# Side-chain chemistry at a nanobody interface with uS9

The target was the bacterial small ribosomal subunit protein uS9.

Target sequence: MAVSAANDFLGTGRRKSSVARVRLRPGSGNIVVNKKSLEEYFVRQQDRSAVTAPLEQAGKQAEIDVVIRVHGGGTTGQSGACRLGIARALAKFDPELEAGLREAHLMTRDGRMKERKKPGLRGARKSTQFSKR

Starting nanobody, numbered sequentially along the chain: EVQLVESGGGLVQPGGSLTLSCAASGFDMKYYAMAWYRQAPGKKRELVAGINYQGYTRYMDSVKGRFTISRDNAKNSVYLQMNSLRAEDTAVYYCATEIIDGDDFAAVWGQGTLVTVSS

A model of the two together, with the target as the first chain:
Amino acid sequence: MAVSAANDFLGTGRRKSSVARVRLRPGSGNIVVNKKSLEEYFVRQQDRSAVTAPLEQAGKQAEIDVVIRVHGGGTTGQSGACRLGIARALAKFDPELEAGLREAHLMTRDGRMKERKKPGLRGARKSTQFSKR
Amino acid sequence: EVQLVESGGGLVQPGGSLTLSCAASGFDMKYYAMAWYRQAPGKKRELVAGINYQGYTRYMDSVKGRFTISRDNAKNSVYLQMNSLRAEDTAVYYCATEIIDGDDFAAVWGQGTLVTVSS
Repeated sequence: MAVSAANDFLGTGRRKSSVARVRLRPGSGNIVVNKKSLEEYFVRQQDRSAVTAPLEQAGKQAEIDVVIRVHGGGTTGQSGACRLGIARALAKFDPELEAGLREAHLMTRDGRMKERKKPGLRGARKSTQFSKR
Repeated sequence: EVQLVESGGGLVQPGGSLTLSCAASGFDMKYYAMAWYRQAPGKKRELVAGINYQGYTRYMDSVKGRFTISRDNAKNSVYLQMNSLRAEDTAVYYCATEIIDGDDFAAVWGQGTLVTVSS
């Protein structure tokens, strides 16, 4: 039985310096990340839960296969990027899912509401860029 | 080297029950979704039931409430409990999964086990 890659739905997620490119399609609920199973790639449950959350919110965890290439940052950034990428791909797969995903805060860069504030410590320097003039 | 071997098929009367088993080898089933498909003569193979690595299940409409898929990762096995069998359930039943192959999945199928529901 052949599953056509031409039916893949695409989503890109970013979190800190991490970028996840997600392909999803109808399937059995398998997840591969950078050529490894979800459990092999994300050894911490917190990270695995972040990746599966959009599928659980949509009720699609047993009927969609997900293929992910993710790079950059640490594992928490990567799992957050994956979550956002999956949510975006799901909204393309079935636009009726988008409202529920947004209500669960799965389509923002921060999966929690802006409850936590970090005003004064701006990780990235907002200093001058010296590149070309 | 990767194999799925089904067993438990046979002849059963309408209204009867049967338990199918699928033993997986060559890979660790706990990382993968597993599924049962069936194919009646002259018909397309169709998904009967699936179970993902976390235990979430799905069923085709005509078997909901009658069939139950389950997994036992310690035995590297998946099961299909079939109750209230009907003549229309007659088919070859296949255990299937998709295992990781690079940046994608490759399908793995068992040989099938025949279920005949007949008076």

All structures and effects of mutations described here were inferred from computational predictions, and none was measured.

## The middle of CDR3

The first mutant, D103L, replaced an acidic side chain in the binder's CDR3 with a hydrophobic one. The starting design had no reliable placement on the target, so Asp103 had no assignable partners. The predicted effect of D103L was to weaken binding. The mutant could not be placed either, and the start remained the running best.

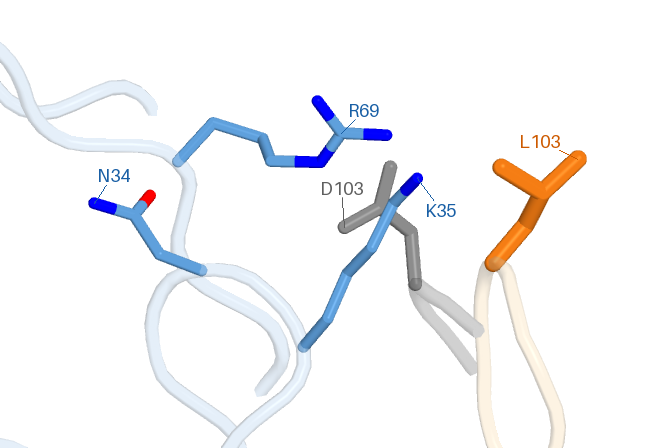
D103L is shown with target Asn34, Lys35 and Arg69, with the old side chain gray, the new one orange and target residues blue. Each close-up shows one of several predicted models, with close polar atoms joined by dashes; the text follows the consensus of the predictions, so the two can differ.

G102D gave the neighbouring glycine, whose contacts were equally unknown, a short acidic side chain. It rendered the binder less potent in the prediction. No dependable pose emerged to explain why.

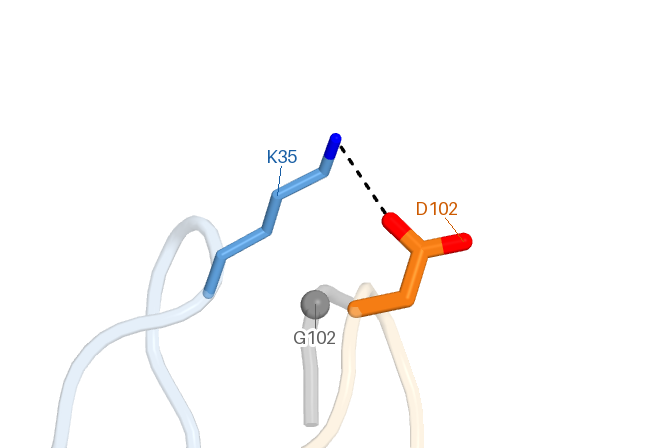
G102D is shown with target Lys35, the old binder superimposed on the new pose.

I100K exchanged a branched hydrophobic residue of the same loop for a flexible, positive one. This variant's modelled engagement with the target faded. Its position remained uncertain, so a need for nonpolar surface here was only a possibility.

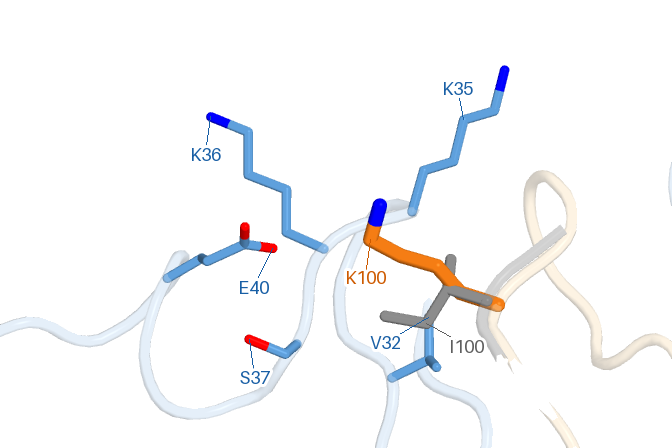
I100K is shown with target Val32, Lys35, Lys36, Ser37 and Glu40.

G102I put a bulky hydrophobic residue in place of the binder's Gly102. Its computed effect was to weaken binding. Isoleucine may have restricted a backbone that glycine left flexible, but there was no trustworthy complex in which to check this.

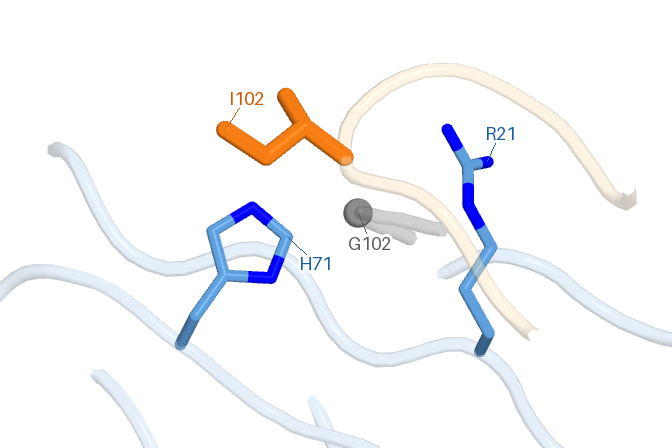
G102I is shown with target Arg21 and His71, the old binder laid onto the new pose.

## CDR1 and the flanks of CDR3

A33Y replaced a methyl group in CDR1, also without known partners, with a large aromatic side chain. It was predicted to make the binder less potent. Crowding was a plausible cause, although the binding geometry stayed unresolved.

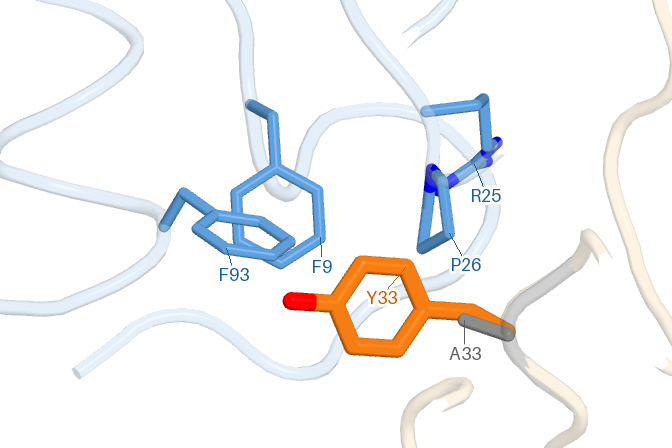
A33Y is shown with target Phe9, Arg25, Pro26 and Phe93, the old binder overlaid on the new pose.

D104I removed the charge of CDR3's Asp104, whose contacts in the starting design were undefined. The variant's expected engagement with the target declined. The carboxylate may have been useful, but the mutant offered no reliable contacts to support that idea.

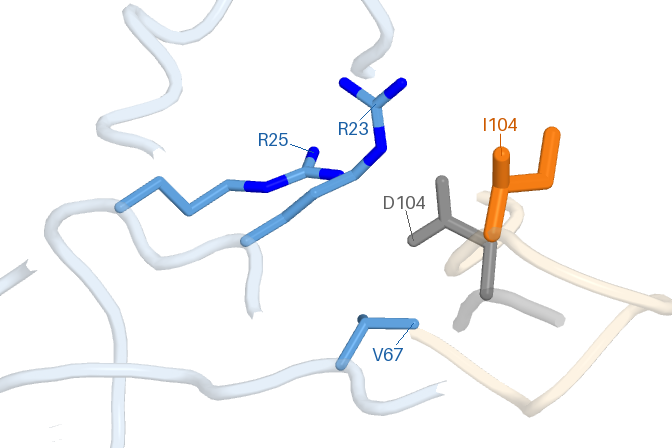
D104I is shown with target Arg23, Arg25 and Val67.

D103I returned to the binder's Asp103 with a differently branched hydrophobic residue. Its predicted effect was weaker binding, again without a settled pose. Since leucine and isoleucine both fared worse than aspartate, this position probably preferred charge or polarity. The start was still the running best.

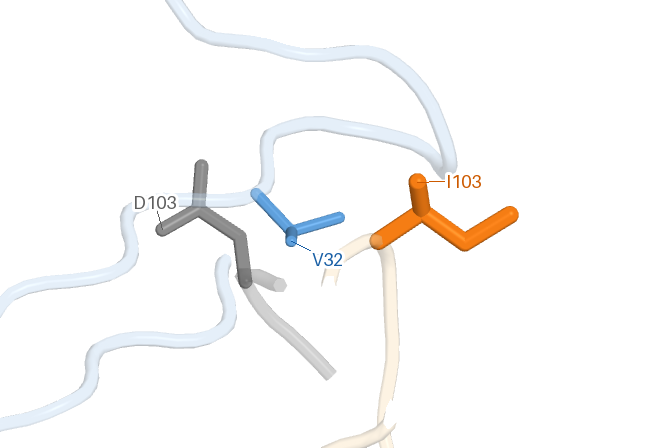
D103I is shown with target Val32, the old binder superimposed on the new pose.

E98R reversed the charge near the beginning of CDR3, where Glu98 had no assignable contacts. It rendered the binder far more potent in the prediction and became the running best. The nanobody now adopted a credible pose, with Arg98 forming a salt bridge to target Asp65. Glutamate would probably have repelled that aspartate, and the new attraction apparently outweighed the nearby positive charge of target Arg25.

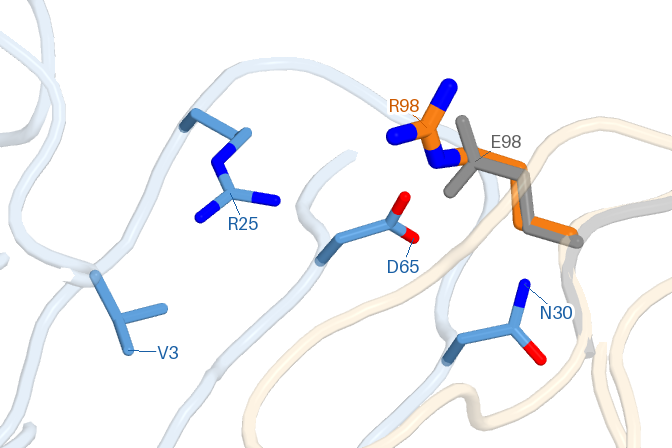
E98R is shown with target Val3, Arg25, Asn30 and Asp65.

F105L, made on the E98R background, shrank a CDR3 residue that lay against target Asn30, Ile31, Val32, Asp65 and Val67. The variant's predicted engagement intensified, and the mutation was carried forward. Leu105 kept these partners except Ile31, while binder Asp103 gained a backbone hydrogen bond to target Arg23. The smaller side chain may have let the loop settle more comfortably against the target's strands.

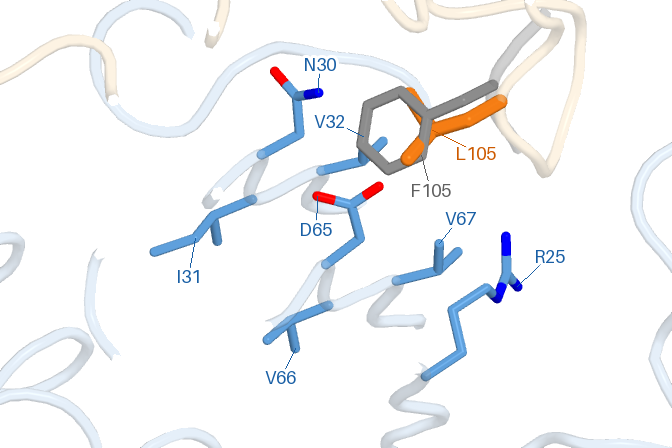
F105L is shown with target residues including Asn30, Ile31, Val32, Asp65 and Val67.

## The CDR2 surface

Y56F removed the hydroxyl from binder Tyr56, which rested on Gln61 in a target loop. Its computed effect was to leave binding about as it was, and E98R/F105L remained the running best. Phe56 rested on the same glutamine, suggesting that the hydroxyl contributed little.

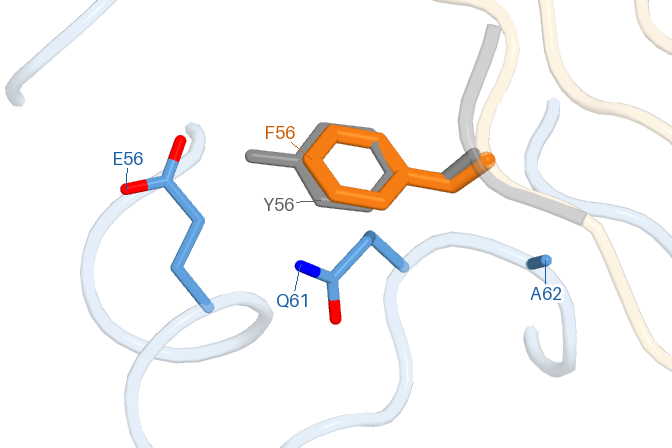
Y56F is shown with target Glu56, Gln61 and Ala62.

N52L replaced binder Asn52, which hydrogen-bonded to the backbone of target Gln61, with a nonpolar residue of similar size. It made the modelled binder less potent and was not kept. Leu52 packed against target Gly29, Gln61 and Ala62, but its side chain could not supply the hydrogen bond.

Elsewhere, binder Ala33 lost contact with target Ser28, and binder Arg58 lost its hydrogen bond to the backbone of target Gly27. New contacts from binder Tyr32 and Thr97 to target Asn30, and from binder Tyr56 to target Ala62, evidently did not compensate. The asparagine's directional bond probably helped align the surrounding interface.

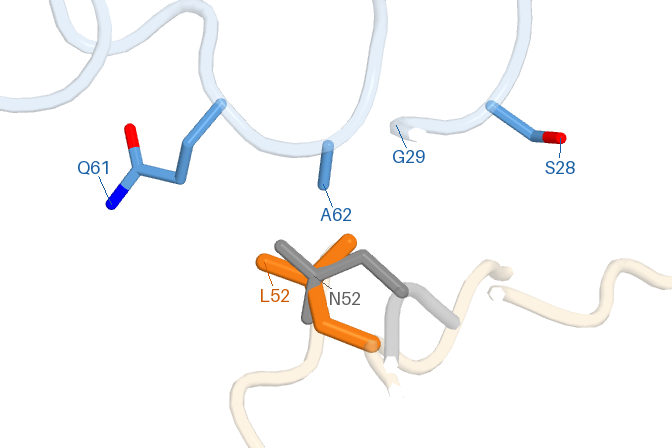
N52L is shown with target Ser28, Gly29, Gln61 and Ala62.

Y56K swapped the binder's ring on target Gln61 for a charged, flexible chain. The variant's predicted engagement faded, so Tyr56 stayed. Lys56 still touched target Gln61 and also reached Ala62, so the contacts alone did not explain the decline. Together with the tolerance of phenylalanine, the result suggested a preference for a flat, uncharged surface.

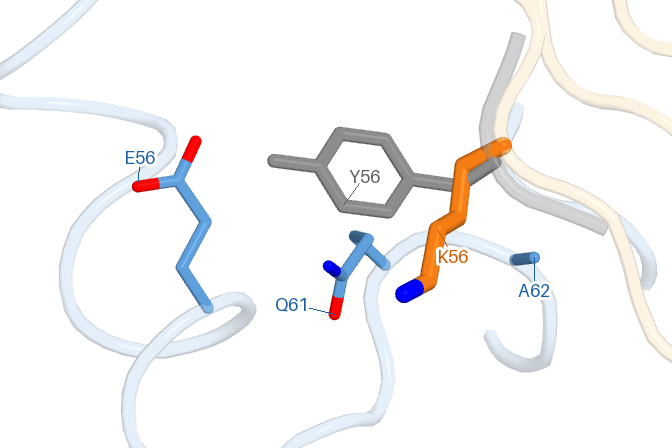
Y56K is shown with target Glu56, Gln61 and Ala62.

Y53F took the hydroxyl off binder Tyr53, which only grazed target Ile31, Leu38, Glu39 and Thr52. Its predicted effect was to strengthen binding, and Y53F/E98R/F105L became the running best. Phe53 packed against target Ile31 and Leu38. Burying a hydroxyl without a partner is costly, so its removal probably let the ring sit better on these hydrophobic side chains.

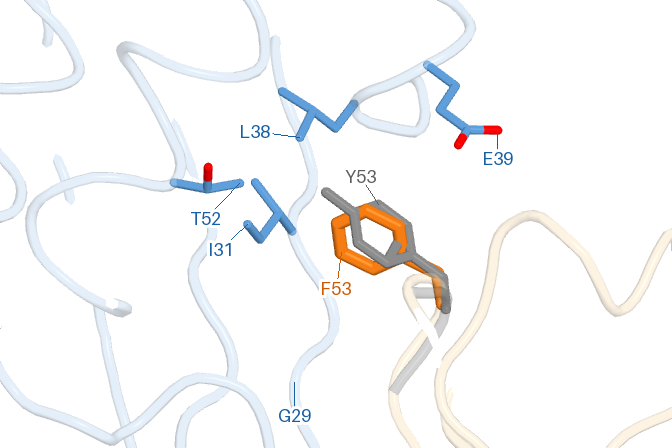
Y53F is shown with target Gly29, Ile31, Leu38, Glu39 and Thr52.

## Around target Asn30 and Lys35

A33N enlarged the CDR1 alanine, which in the running best lay against target Ser28 and Gly29 and made a backbone hydrogen bond to target Asn30. The mutation rendered the binder far less potent in the prediction and was dropped. The nanobody could no longer be placed with confidence. As both asparagine and tyrosine were unfavorable here, the close approach to the target loop probably left room for only a small side chain.

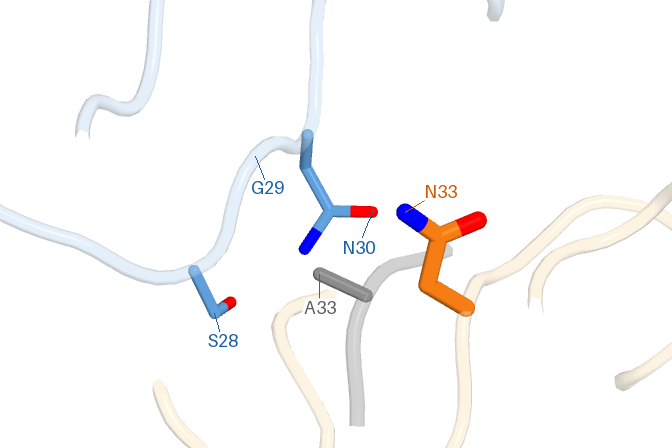
A33N is shown with target Ser28, Gly29 and Asn30.

R98S shortened and neutralized binder Arg98. At this stage the arginine formed a salt bridge with target Asp65, a hydrogen bond to the backbone of target Pro26, and a bond from its own backbone to target Asn30. The variant's computed engagement fell, and Arg98 was retained.

Ser98 kept the backbone bond and hydrogen-bonded to target Asn30 and Asp65. Binder Tyr32 and Thr97 also picked up target Asn30, and binder Arg58 traded its bond to target Gly27 for a salt bridge with Glu63. However, binder Asn52 lost its packing against target Gly29 and Gln61. The new contacts apparently could not replace arginine's charge and reach.

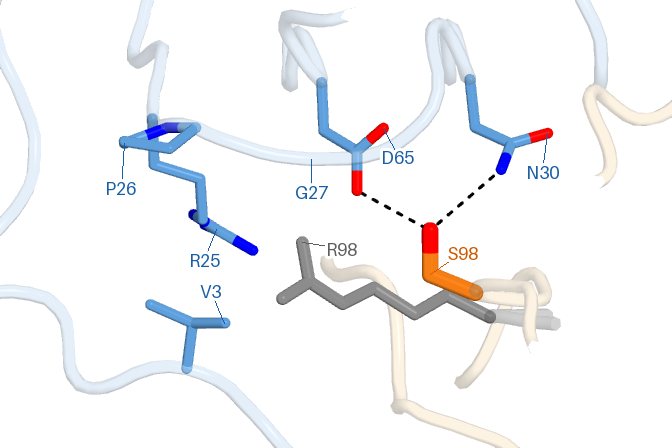
R98S is shown with target residues including Arg25, Pro26, Asn30 and Asp65.

G102E added a long acidic side chain to binder Gly102, which only brushed target Lys35. Its predicted effect was to leave binding essentially unchanged, and it was not carried forward. Glu102 formed a salt bridge with that lysine, but binder Asp103 lost its own bridge to it. One ion pair seemed simply to have replaced another. The earlier G102D was made in the starting design, so the two acids could not be compared directly.

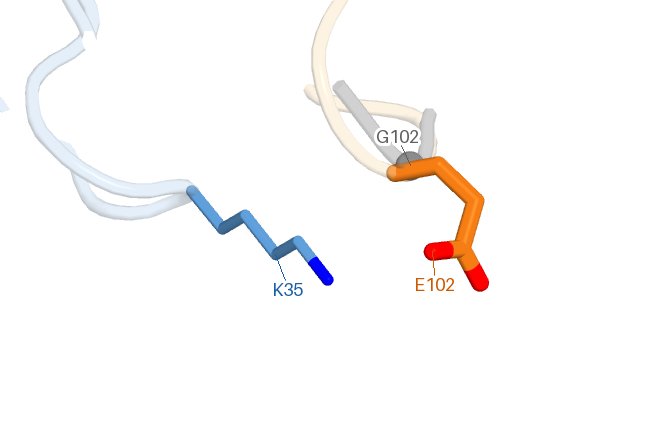
G102E is shown with target Lys35.

## The interface as a whole

The best design overall was Y53F/E98R/F105L, which had a confidently modelled interface and was predicted to bind far better than the start.

Its sequence: EVQLVESGGGLVQPGGSLTLSCAASGFDMKYYAMAWYRQAPGKKRELVAGINFQGYTRYMDSVKGRFTISRDNAKNSVYLQMNSLRAEDTAVYYCATRIIDGDDLAAVWGQGTLVTVSS

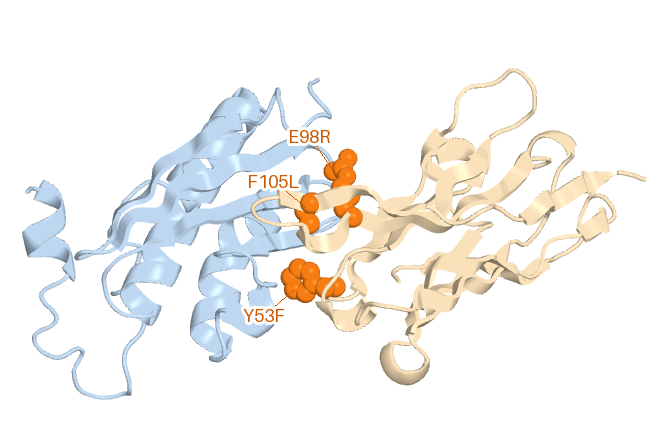
The final complex is shown with the target pale blue, the binder pale orange and the side chains that differ from the start as orange spheres.

In CDR3, the predictions favored charges matched to the target's. Binder Arg98 supplied a long positive side chain for target Asp65. Binder Asp103 paired with target Lys35 and Arg69, and binder Asp104 with target Arg23 and Arg25, which may explain why hydrophobic replacements fared poorly. Binder Ile100 lay against target Val32, Lys35 and Lys36, where another lysine would probably be repelled.

For packing, the predictions favored leucine over phenylalanine at binder position 105, a ring without a hydroxyl at 53, and either tested aromatic ring at 56. Against the target's loops, they favored a small residue at binder position 33 and a hydrogen-bonding one at 52. Binder Tyr31 and Arg58 also contacted the target but were never varied.

The changes to avoid, by these predictions, were added bulk at binder position 33, leucine at 52, lysine at 56 or 100, and loss of the charges at 98, 103 or 104. At 102, nothing tested improved on glycine, even a glutamate that made a salt bridge of its own.